# Reshaping a minibinder against a 2'-5' RNA ligase family protein

The surface covered by the binder ran from a helix near the target's N-terminus, across exposed loops, to a patch of strands rich in aromatic side chains. The target was a 2'-5' RNA ligase family protein from a Chloroflexota bacterium, and the binder was a 76-residue minibinder. All structures were computed, and the effect of each swap on binding was predicted rather than measured.

Target sequence: MTHQPSSVTLAAMEALAGEFEAAWAQFQDLNNLRLVPDTLEAEWTRGRDTYLAFLVPVDDPHVAEHLRKLVRAVEDIPGVDPYPEAYWHMTIKGAGFENQKADRPEDVSPGNVRSIAEAARALFAQQPPFEARVGLAAAFPEVVFAEVWDALPVRELNERVLRAIPALVRYPFDGPHFLPHVSIARFTSHQGLSRLKETVASLREEGAGPKFSVRQIRFIRAHLSKLAPTFETIESYRLS

Starting binder: MKLRLKGLSEKERRRALAAYLADEFDVPDEDYILFLVDYYVKNFGLKLDDDDDDDDDDELAEKAVKLFKYSGPFRF

Here is the predicted structure of the unmutated complex.
Amino acid sequence: MTHQPSSVTLAAMEALAGEFEAAWAQFQDLNNLRLVPDTLEAEWTRGRDTYLAFLVPVDDPHVAEHLRKLVRAVEDIPGVDPYPEAYWHMTIKGAGFENQKADRPEDVSPGNVRSIAEAARALFAQQPPFEARVGLAAAFPEVVFAEVWDALPVRELNERVLRAIPALVRYPFDGPHFLPHVSIARFTSHQGLSRLKETVASLREEGAGPKFSVRQIRFIRAHLSKLAPTFETIESYRLS
Amino acid sequence: MKLRLKGLSEKERRRALAAYLADEFDVPDEDYILFLVDYYVKNFGLKLDDDDDDDDDDELAEKAVKLFKYSGPFRF
């Protein structure tokens, strides 16, 4: 017989579930998507071609198989553009744009990348491995994704990274409302929006995916392009 | 902080919303939030009416908070 989750863990699970339901309700009310046009990329990246992040790659074969099923369900919808499997990940915290000028608050000069990696070591050494579950299919205005139900650790890690590494910039999606997820597709047109809503709703009725263990976090350099970013690992952190 | 738009110009309304959101999310870069506000006004039909109804401002604030919370990273 297993014990019930603690009251703190149960409250965190309920709060996360509430946030995901709110995100899904918002998506259902949209009349437009946020597309991946060259203009949007220029406004976000502003000519910077390298992004840094702390993330968990998808390397559990049961999770990968589940994500393939989700991709197959949506890939034929007009304007839905799947990411390659090599891209699949769960972000812990974006760490800014690496560039030589480093003249914006979110920029990281190449000489400072190592100090960020080193600051994260003590932080992640204190984090024990934790269990999560792939939740329901869902969507933000920008992507189709799979929810990740971890109860609390990812949101705590997001906040702790921000506190431990003051150079990092907080964004609206950071902090106590951070939603762990794995993005599987982006959008190139609004054409399929109605069909997308119906398809994702049907996938949500099919239920959650498999459990998996988070045992490692990576600090990566994402090489940005008009295609999906490719990742270069700067450092890996074994959770203990 | 409460969002109140009555009597403000269009430019002032966008700045007021950006200040509200920056405070709500504890984001120090208010200018980046203003950029996002402009983006959602242009592309998502976010309307910053300045009529007399404080409840309309509260509803706008709630909608904007949800929109900013539930947007993922563009390339991730």
């Amino acid at each position: 017989m297993t014990h019930q989750p603690s009251s703190v863990t149960l409250a965190a699970m309920e709060a996360l579930a509430g946030e995901f339901e709110a995100a899904w309700a918002q998506f259902q009310d949209l009349n437009n998507l946020r597309l991946v046009p060259d203009t949007l990329e220029a406004e976000w990246t502003r000519g910077r071609d390298t992004y840094l992040a702390f993330l968990v790659p998808v390397d559990d074969p049961h999770v990968a198989e589940h994500l393939r099923k989700l991709v197959r369900a949506v890939e034929d919808i007009p304007g839905v553009d799947p990411y390659p499997e090599a891209y699949w990940h769960m972000t812990i915290k974006g760490a800014g744009f690496e560039n030589q000028k480093a003249d914006r608050p979110e920029d990281v000069s190449p000489g400072n990348v190592r100090s960020i990696a080193e600051a994260a070591r003590a932080l992640f050494a204190q984090q024990p491995p934790f269990e999560a579950r792939v939740g329901l299919a869902a969507a933000f205005p920008e992507v189709v994704f799979a929810e990740v139900w971890d109860a609390l650790p990812v949101r705590e890690l997001n906040e702790r990274v921000l506190r431990a590494i003051p150079a990092l910039v907080r964004y609206p999606f950071d902090g106590p409302h951070f939603l762990p997820h794995v993005s599987i597709a982006r959008f190139t047109s609004h054409q399929g929006l109605s069909r997308l809503k119906e398809t994702v709703a049907s996938l949500r009725e099919e239920g959650a995916g498999p459990k998996f263990s988070v045992r490692q976090i990576r600090f990566i350099r994402a090489h940005l392009s008009k295609l999906a970013p490719t990742f270069e690992t700067i450092e890996s952190y074994r959770l203990s | 902080m409460k969002l109140r738009l009555k009597g403000l110009s269009e430019k002032e309304r966008r700045r007021a919303l950006a200040a509200y959101l920056a405070d709500e999310f504890d984001v120090p870069d208010e200018d980046y939030i203003l950029f996002l506000v402009d983006y959602y006004v242009k592309n998502f039909g976010l309307k910053l009416d300045d009529d007399d109804d404080d409840d309309d401002d509260d509803e706008l604030a709630e909608k904007a908070v949800k929109l900013f919370k539930y947007s993922g990273p563009f390339r991730f």

Initially, binder Y70 lay against the target helix at A23 and Q26, binder F25, I33 and F68 gathered around target P172, and the binder's terminal F76 rested on the strands. Each variant was made from, and compared with, the best design so far, called the template.

## 1. Y32→H and K69→V

This variant's predicted binding fell short of the template's. In binder helix 2, H32 touched target Y171 as the tyrosine had. In helix 3, V69 kept the lysine's contact with target H177 but had no charge to sustain its salt bridge with target E19. That loss was a plausible cause, although the smaller ring at position 32 could also have mattered.

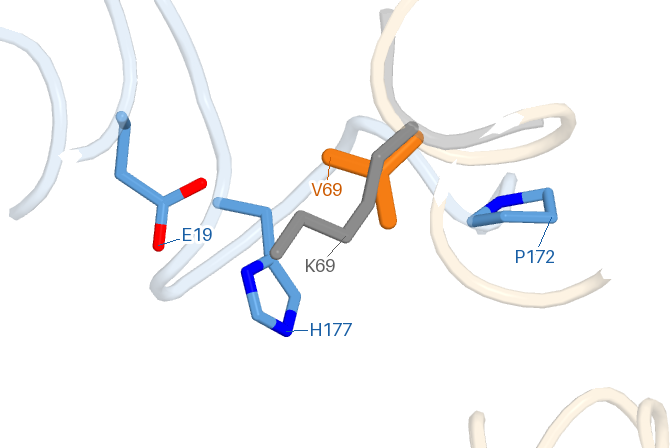
Binder K69→V beside target E19, P172 and H177, with the old side chain gray, the new one orange and target residues blue. Each close-up shows one of several predicted models, with close polar atoms joined by dashes; the text follows the consensus of the predictions, so the two can differ.

## 2. Y70→F and F76→K

The prediction was that these swaps weakened binding. Binder Y70 had hydrogen-bonded to target E19 and lain along A22, A23, Q26 and L179, while binder F76 had nestled among target Y51, H89, A222 and F231. The variant could not be placed reliably on the target, so its contacts were unknown. Lysine seemed ill suited to a largely nonpolar site, but the pair did not isolate either swap.

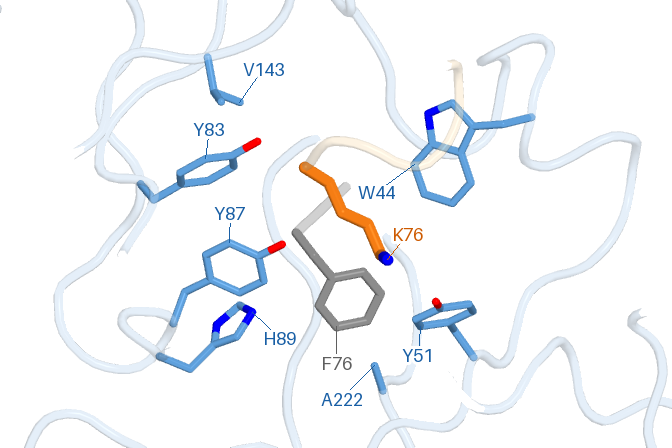
Binder F76→K with target W44, Y51, Y83, Y87, H89, V143 and A222.

## 3. V27→I and N43→H

Under these swaps, the computed affinity rose. Binder V27, in a loop, had touched target R170, and the larger isoleucine also reached Y171 and P172. In helix 2, N43 had made no lasting contact, whereas H43 hydrogen-bonded to target R34 and lay against it, T39 and E43. Binder I33 lost touch with target P172. Either new side chain might have helped by covering more surface, and both were carried into the new template.

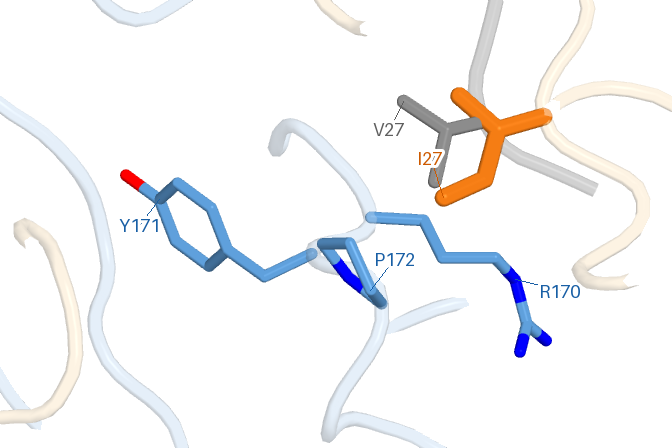
Binder V27→I beside target R170, Y171 and P172.

## 4. R75→F

The R75→F variant underperformed the template in predicted binding. The arginine, in the binder's tail, had stretched along target F140, F173 and H181, while phenylalanine met Y51 instead. Binder P73 picked up target F173, but binder F76 lost its backbone hydrogen bond to target T91 and binder H43 no longer lay against target R34. A long, charged side chain apparently suited these aromatic neighbors better than another ring.

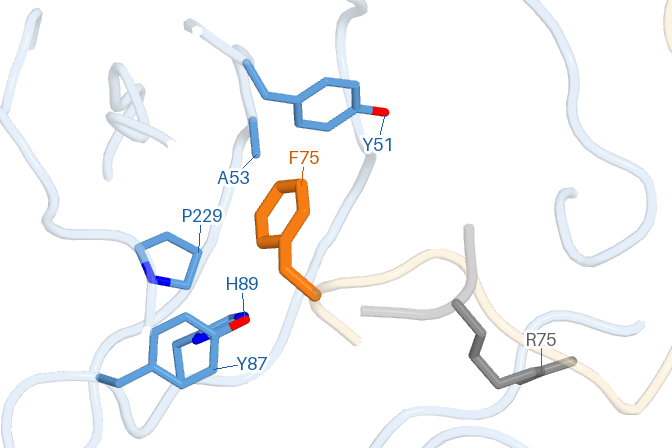
Binder R75→F, with the old binder laid onto the new pose, near target Y51, A53, Y87, H89 and P229.

## 5. Y70→K and P73→G

Together these swaps were predicted to weaken binding greatly. Of the tyrosine's broad footing on the target, which in this template included F140, K70 retained only Q26. Binder P73 had touched target W44, whereas G73 made a backbone hydrogen bond to target R34. The binder shifted, gaining a salt bridge from its D29 to target R46 but bringing D29 near the like-charged target E106. Losing the aromatic ring, loosening the tail with glycine, or both could have explained the fall.

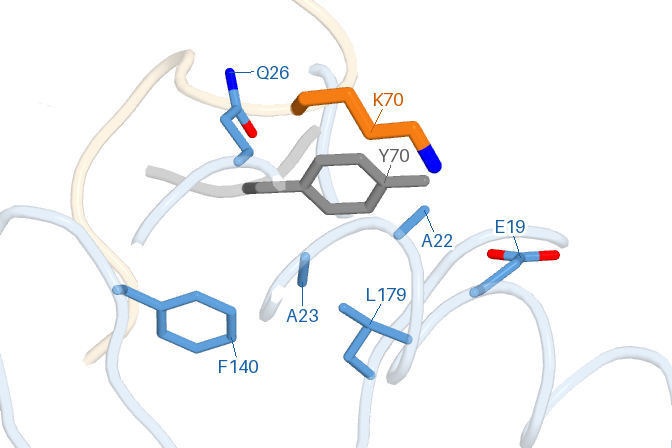
Binder Y70→K with target E19, A22, A23, Q26, F140 and L179.

## 6. K66→N

Under K66→N, the modelled affinity scarcely moved. Both side chains, in binder helix 3, only grazed target Q26, which suggested that this position contributed little. Binder F25 lost a contact with target H177 at no evident cost. The template was retained.

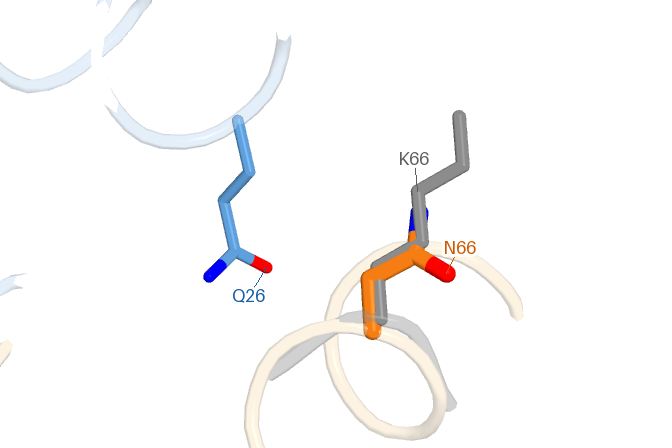
Binder K66→N beside target Q26.

## 7. L36→V

This variant's predicted binding lay far below the template's. From binder helix 2, leucine had reached target P172, but the shorter valine made no persistent contact. Binder I27 also left target R170, and the salt bridge between binder K42 and target E43 disappeared. Valine branches close to the backbone and is less comfortable in a helix, so it may have disturbed the binder beyond the swapped position.

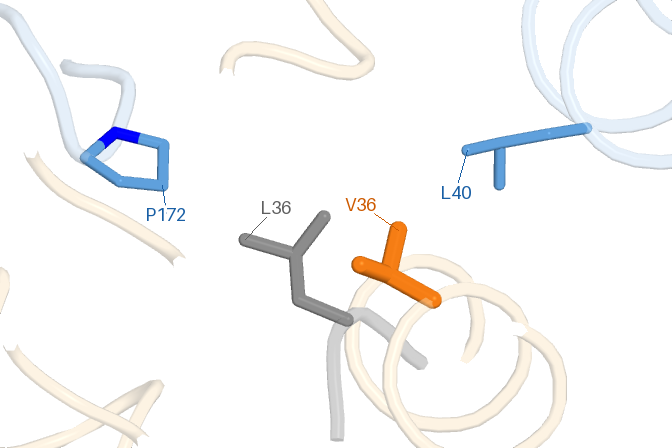
Binder L36→V with target L40 and P172.

## 8. D29→T

The calculation indicated that D29→T weakened binding. The aspartate, in a binder loop, had only brushed target P105, and threonine settled against it. Binder F44 and F76 also gained contacts, while binder F25 and H43 lost their packing against target H177 and R34, respectively. These mixed changes did not clearly explain the decline.

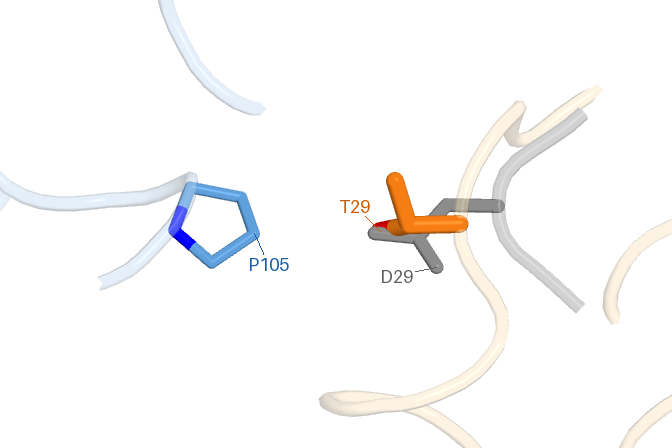
Binder D29→T beside target P105.

## 9. D29→A and F76→H

With these swaps, the expected affinity moved downward. Binder A29 rested on target P105, much as threonine had. Binder H76 gave up the phenylalanine's seat among target Y51, A53, H89, A222 and F231, and its backbone hydrogen bond to T91 gave way to one with Y87. The more polar ring probably fitted the site poorly, but replacing D29 alone had already been unfavorable, so the cost could not be assigned.

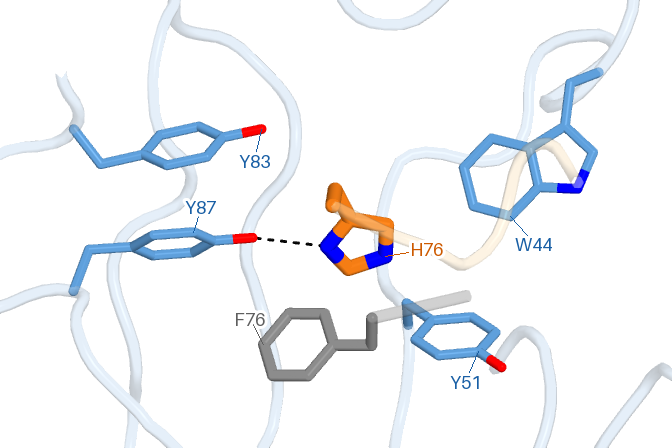
Binder F76→H, with the old binder laid onto the new pose, near target W44, Y51, Y83 and Y87.

## 10. K42→R and K66→I

This variant trailed the template in predicted binding. Binder R42, in helix 2, preserved the lysine's salt bridge with target E43. Binder I66 pressed on target Q26, which K66 had only skimmed, and neighboring binder L67 lost its backbone hydrogen bond to that glutamine. A nonpolar contact may have displaced a more useful polar one, although an effect of the arginine was not excluded.

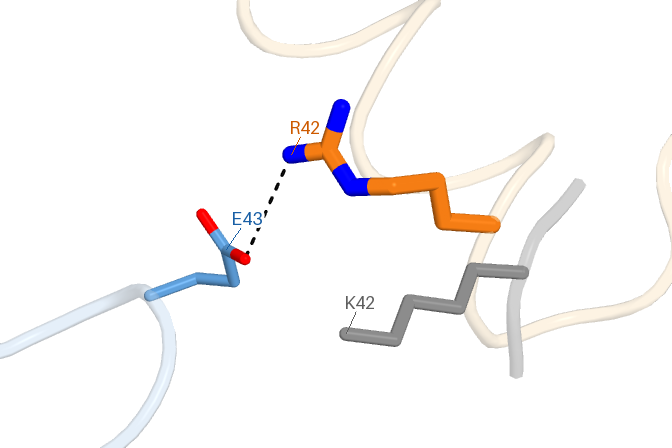
Binder K42→R beside target E43.

## 11. L36→E and L67→I

The prediction was that these swaps left binding about the same. Binder E36 exchanged the leucine's contact with target P172 for a salt bridge with target R34, and binder I67 kept the backbone hydrogen bond to target Q26. New hydrogen bonds from binder Y40 and H43 may have helped offset losses that included the binder K42 salt bridge. Set beside L36→V, the result suggested that position 36 could do without P172 if a longer side chain found another partner. Neither swap was kept.

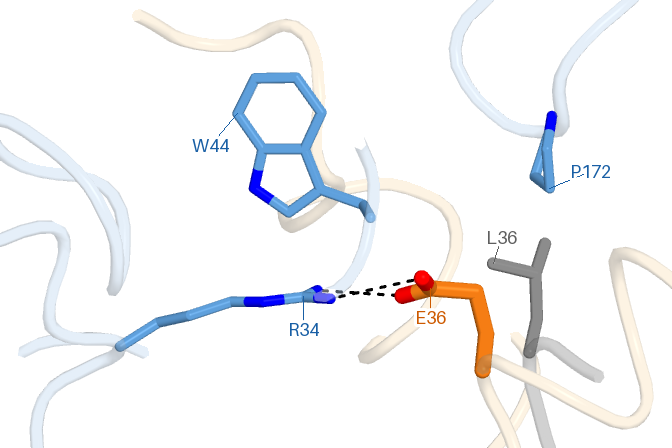
Binder L36→E with target R34, W44 and P172.

## 12. Y70→R and F74→I

Under this pair, the computed affinity dropped steeply. Binder R70 formed a salt bridge with target E19, but of the tyrosine's other contacts it kept only A23. In the tail, I74 still touched target W44 but no longer reached Y171. Binder L67 and F68 also lost their holds on target Q26 and P172. The new charge pairs, including binder R75 with target E142, apparently could not compensate for the lost aromatic packing.

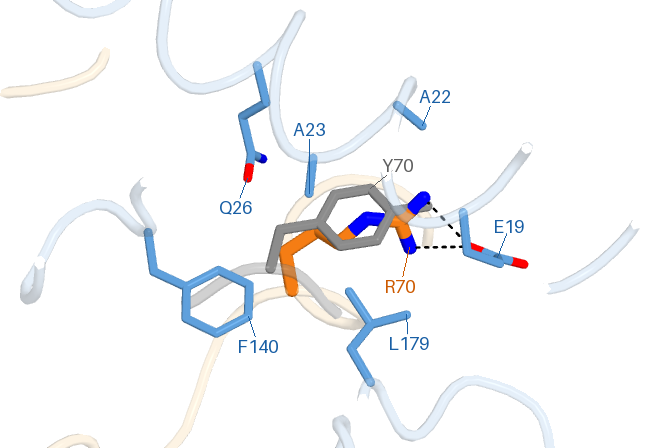
Binder Y70→R with target E19, A22, A23, Q26, F140 and L179.

## 13. Y70→F

The Y70→F variant far outperformed the template in predicted binding and took its place. Without its hydroxyl, the ring gave up the hydrogen bond to target E19 and settled against Q26, F27, L30 and P141, a more hydrophobic site that plausibly suited phenylalanine. The binder shifted, losing contacts from its F25, I27 and L36, while its P28 met target P105 and its D29 paired with target R46 despite the nearby E106.

Those gains had also appeared in variant 5, so the ring's new seat was the likelier explanation. The result also cast suspicion on F76→K in variant 2, although that variant had a different template.

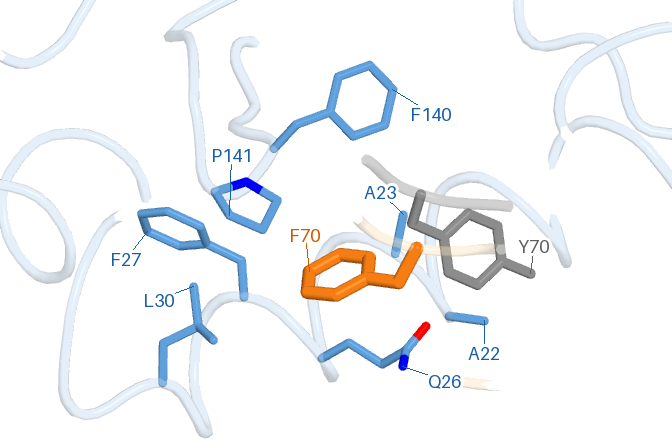
Binder Y70→F with target A22, A23, Q26, F27, L30, F140 and P141.

## 14. F35→Y

This swap was predicted to leave binding essentially unchanged. In binder helix 2, phenylalanine had lain against target E41 and E43, and tyrosine kept only E43. The added hydroxyl found no evident partner, and F35 stayed in the template.

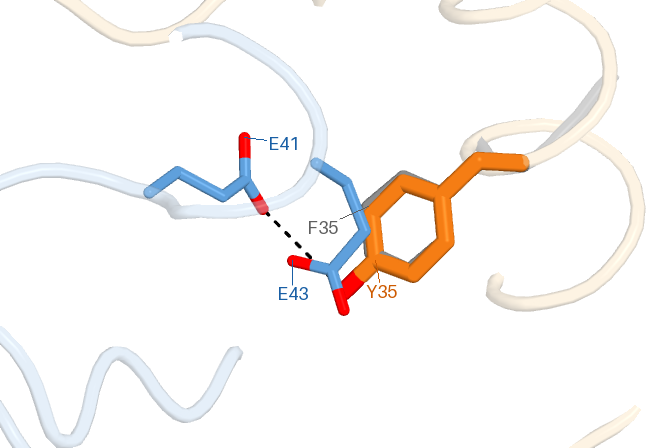
Binder F35→Y beside target E41 and E43.

## 15. S9→N and F35→Y

Under these swaps, the modelled affinity held roughly steady. Neither serine nor asparagine at binder loop position 9 engaged the target consistently, and binder Y35 again touched target E43 without E41. Both positions seemed tolerant of these modest changes, and neither swap was adopted.

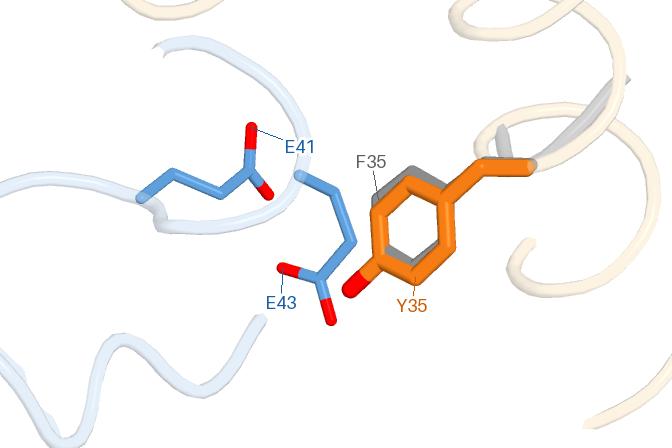
Binder F35→Y, in the variant also carrying S9→N, beside target E41 and E43.

## The resulting design

The best design was variant 13, carrying V27→I, N43→H and Y70→F. Its predicted binding was far better than the starting binder's, and its interface was modelled with confidence.

Final binder: MKLRLKGLSEKERRRALAAYLADEFDIPDEDYILFLVDYYVKHFGLKLDDDDDDDDDDELAEKAVKLFKFSGPFRF

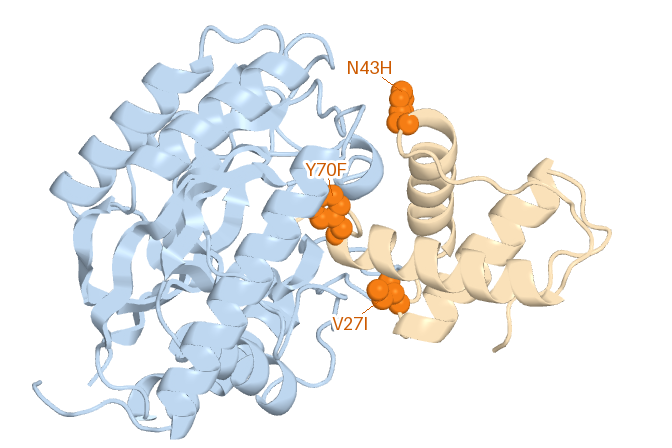
The whole final complex, with the target pale blue, the binder pale orange and side chains that differ from the start as orange spheres.

The predictions favored an interface carried largely by aromatic side chains. The clearest preference was for phenylalanine at binder position 70, against target F27, L30 and P141. In the tail, they supported keeping F74 against target V36, L40 and W44, F76 in the pocket lined by target Y51, Y87, H89 and F231, and R75 alongside target F140, F173 and E142. Isoleucine at binder position 27, against target Y171 and P172, and histidine at 43, finally beside target N32, were favored as a pair.

Among single swaps, the predictions argued against valine at binder position 36, threonine at 29 and phenylalanine at 75. Positive charge at 70, polar replacements at 76 and isoleucine at 74 also appeared worth avoiding, though each was tried only alongside another swap.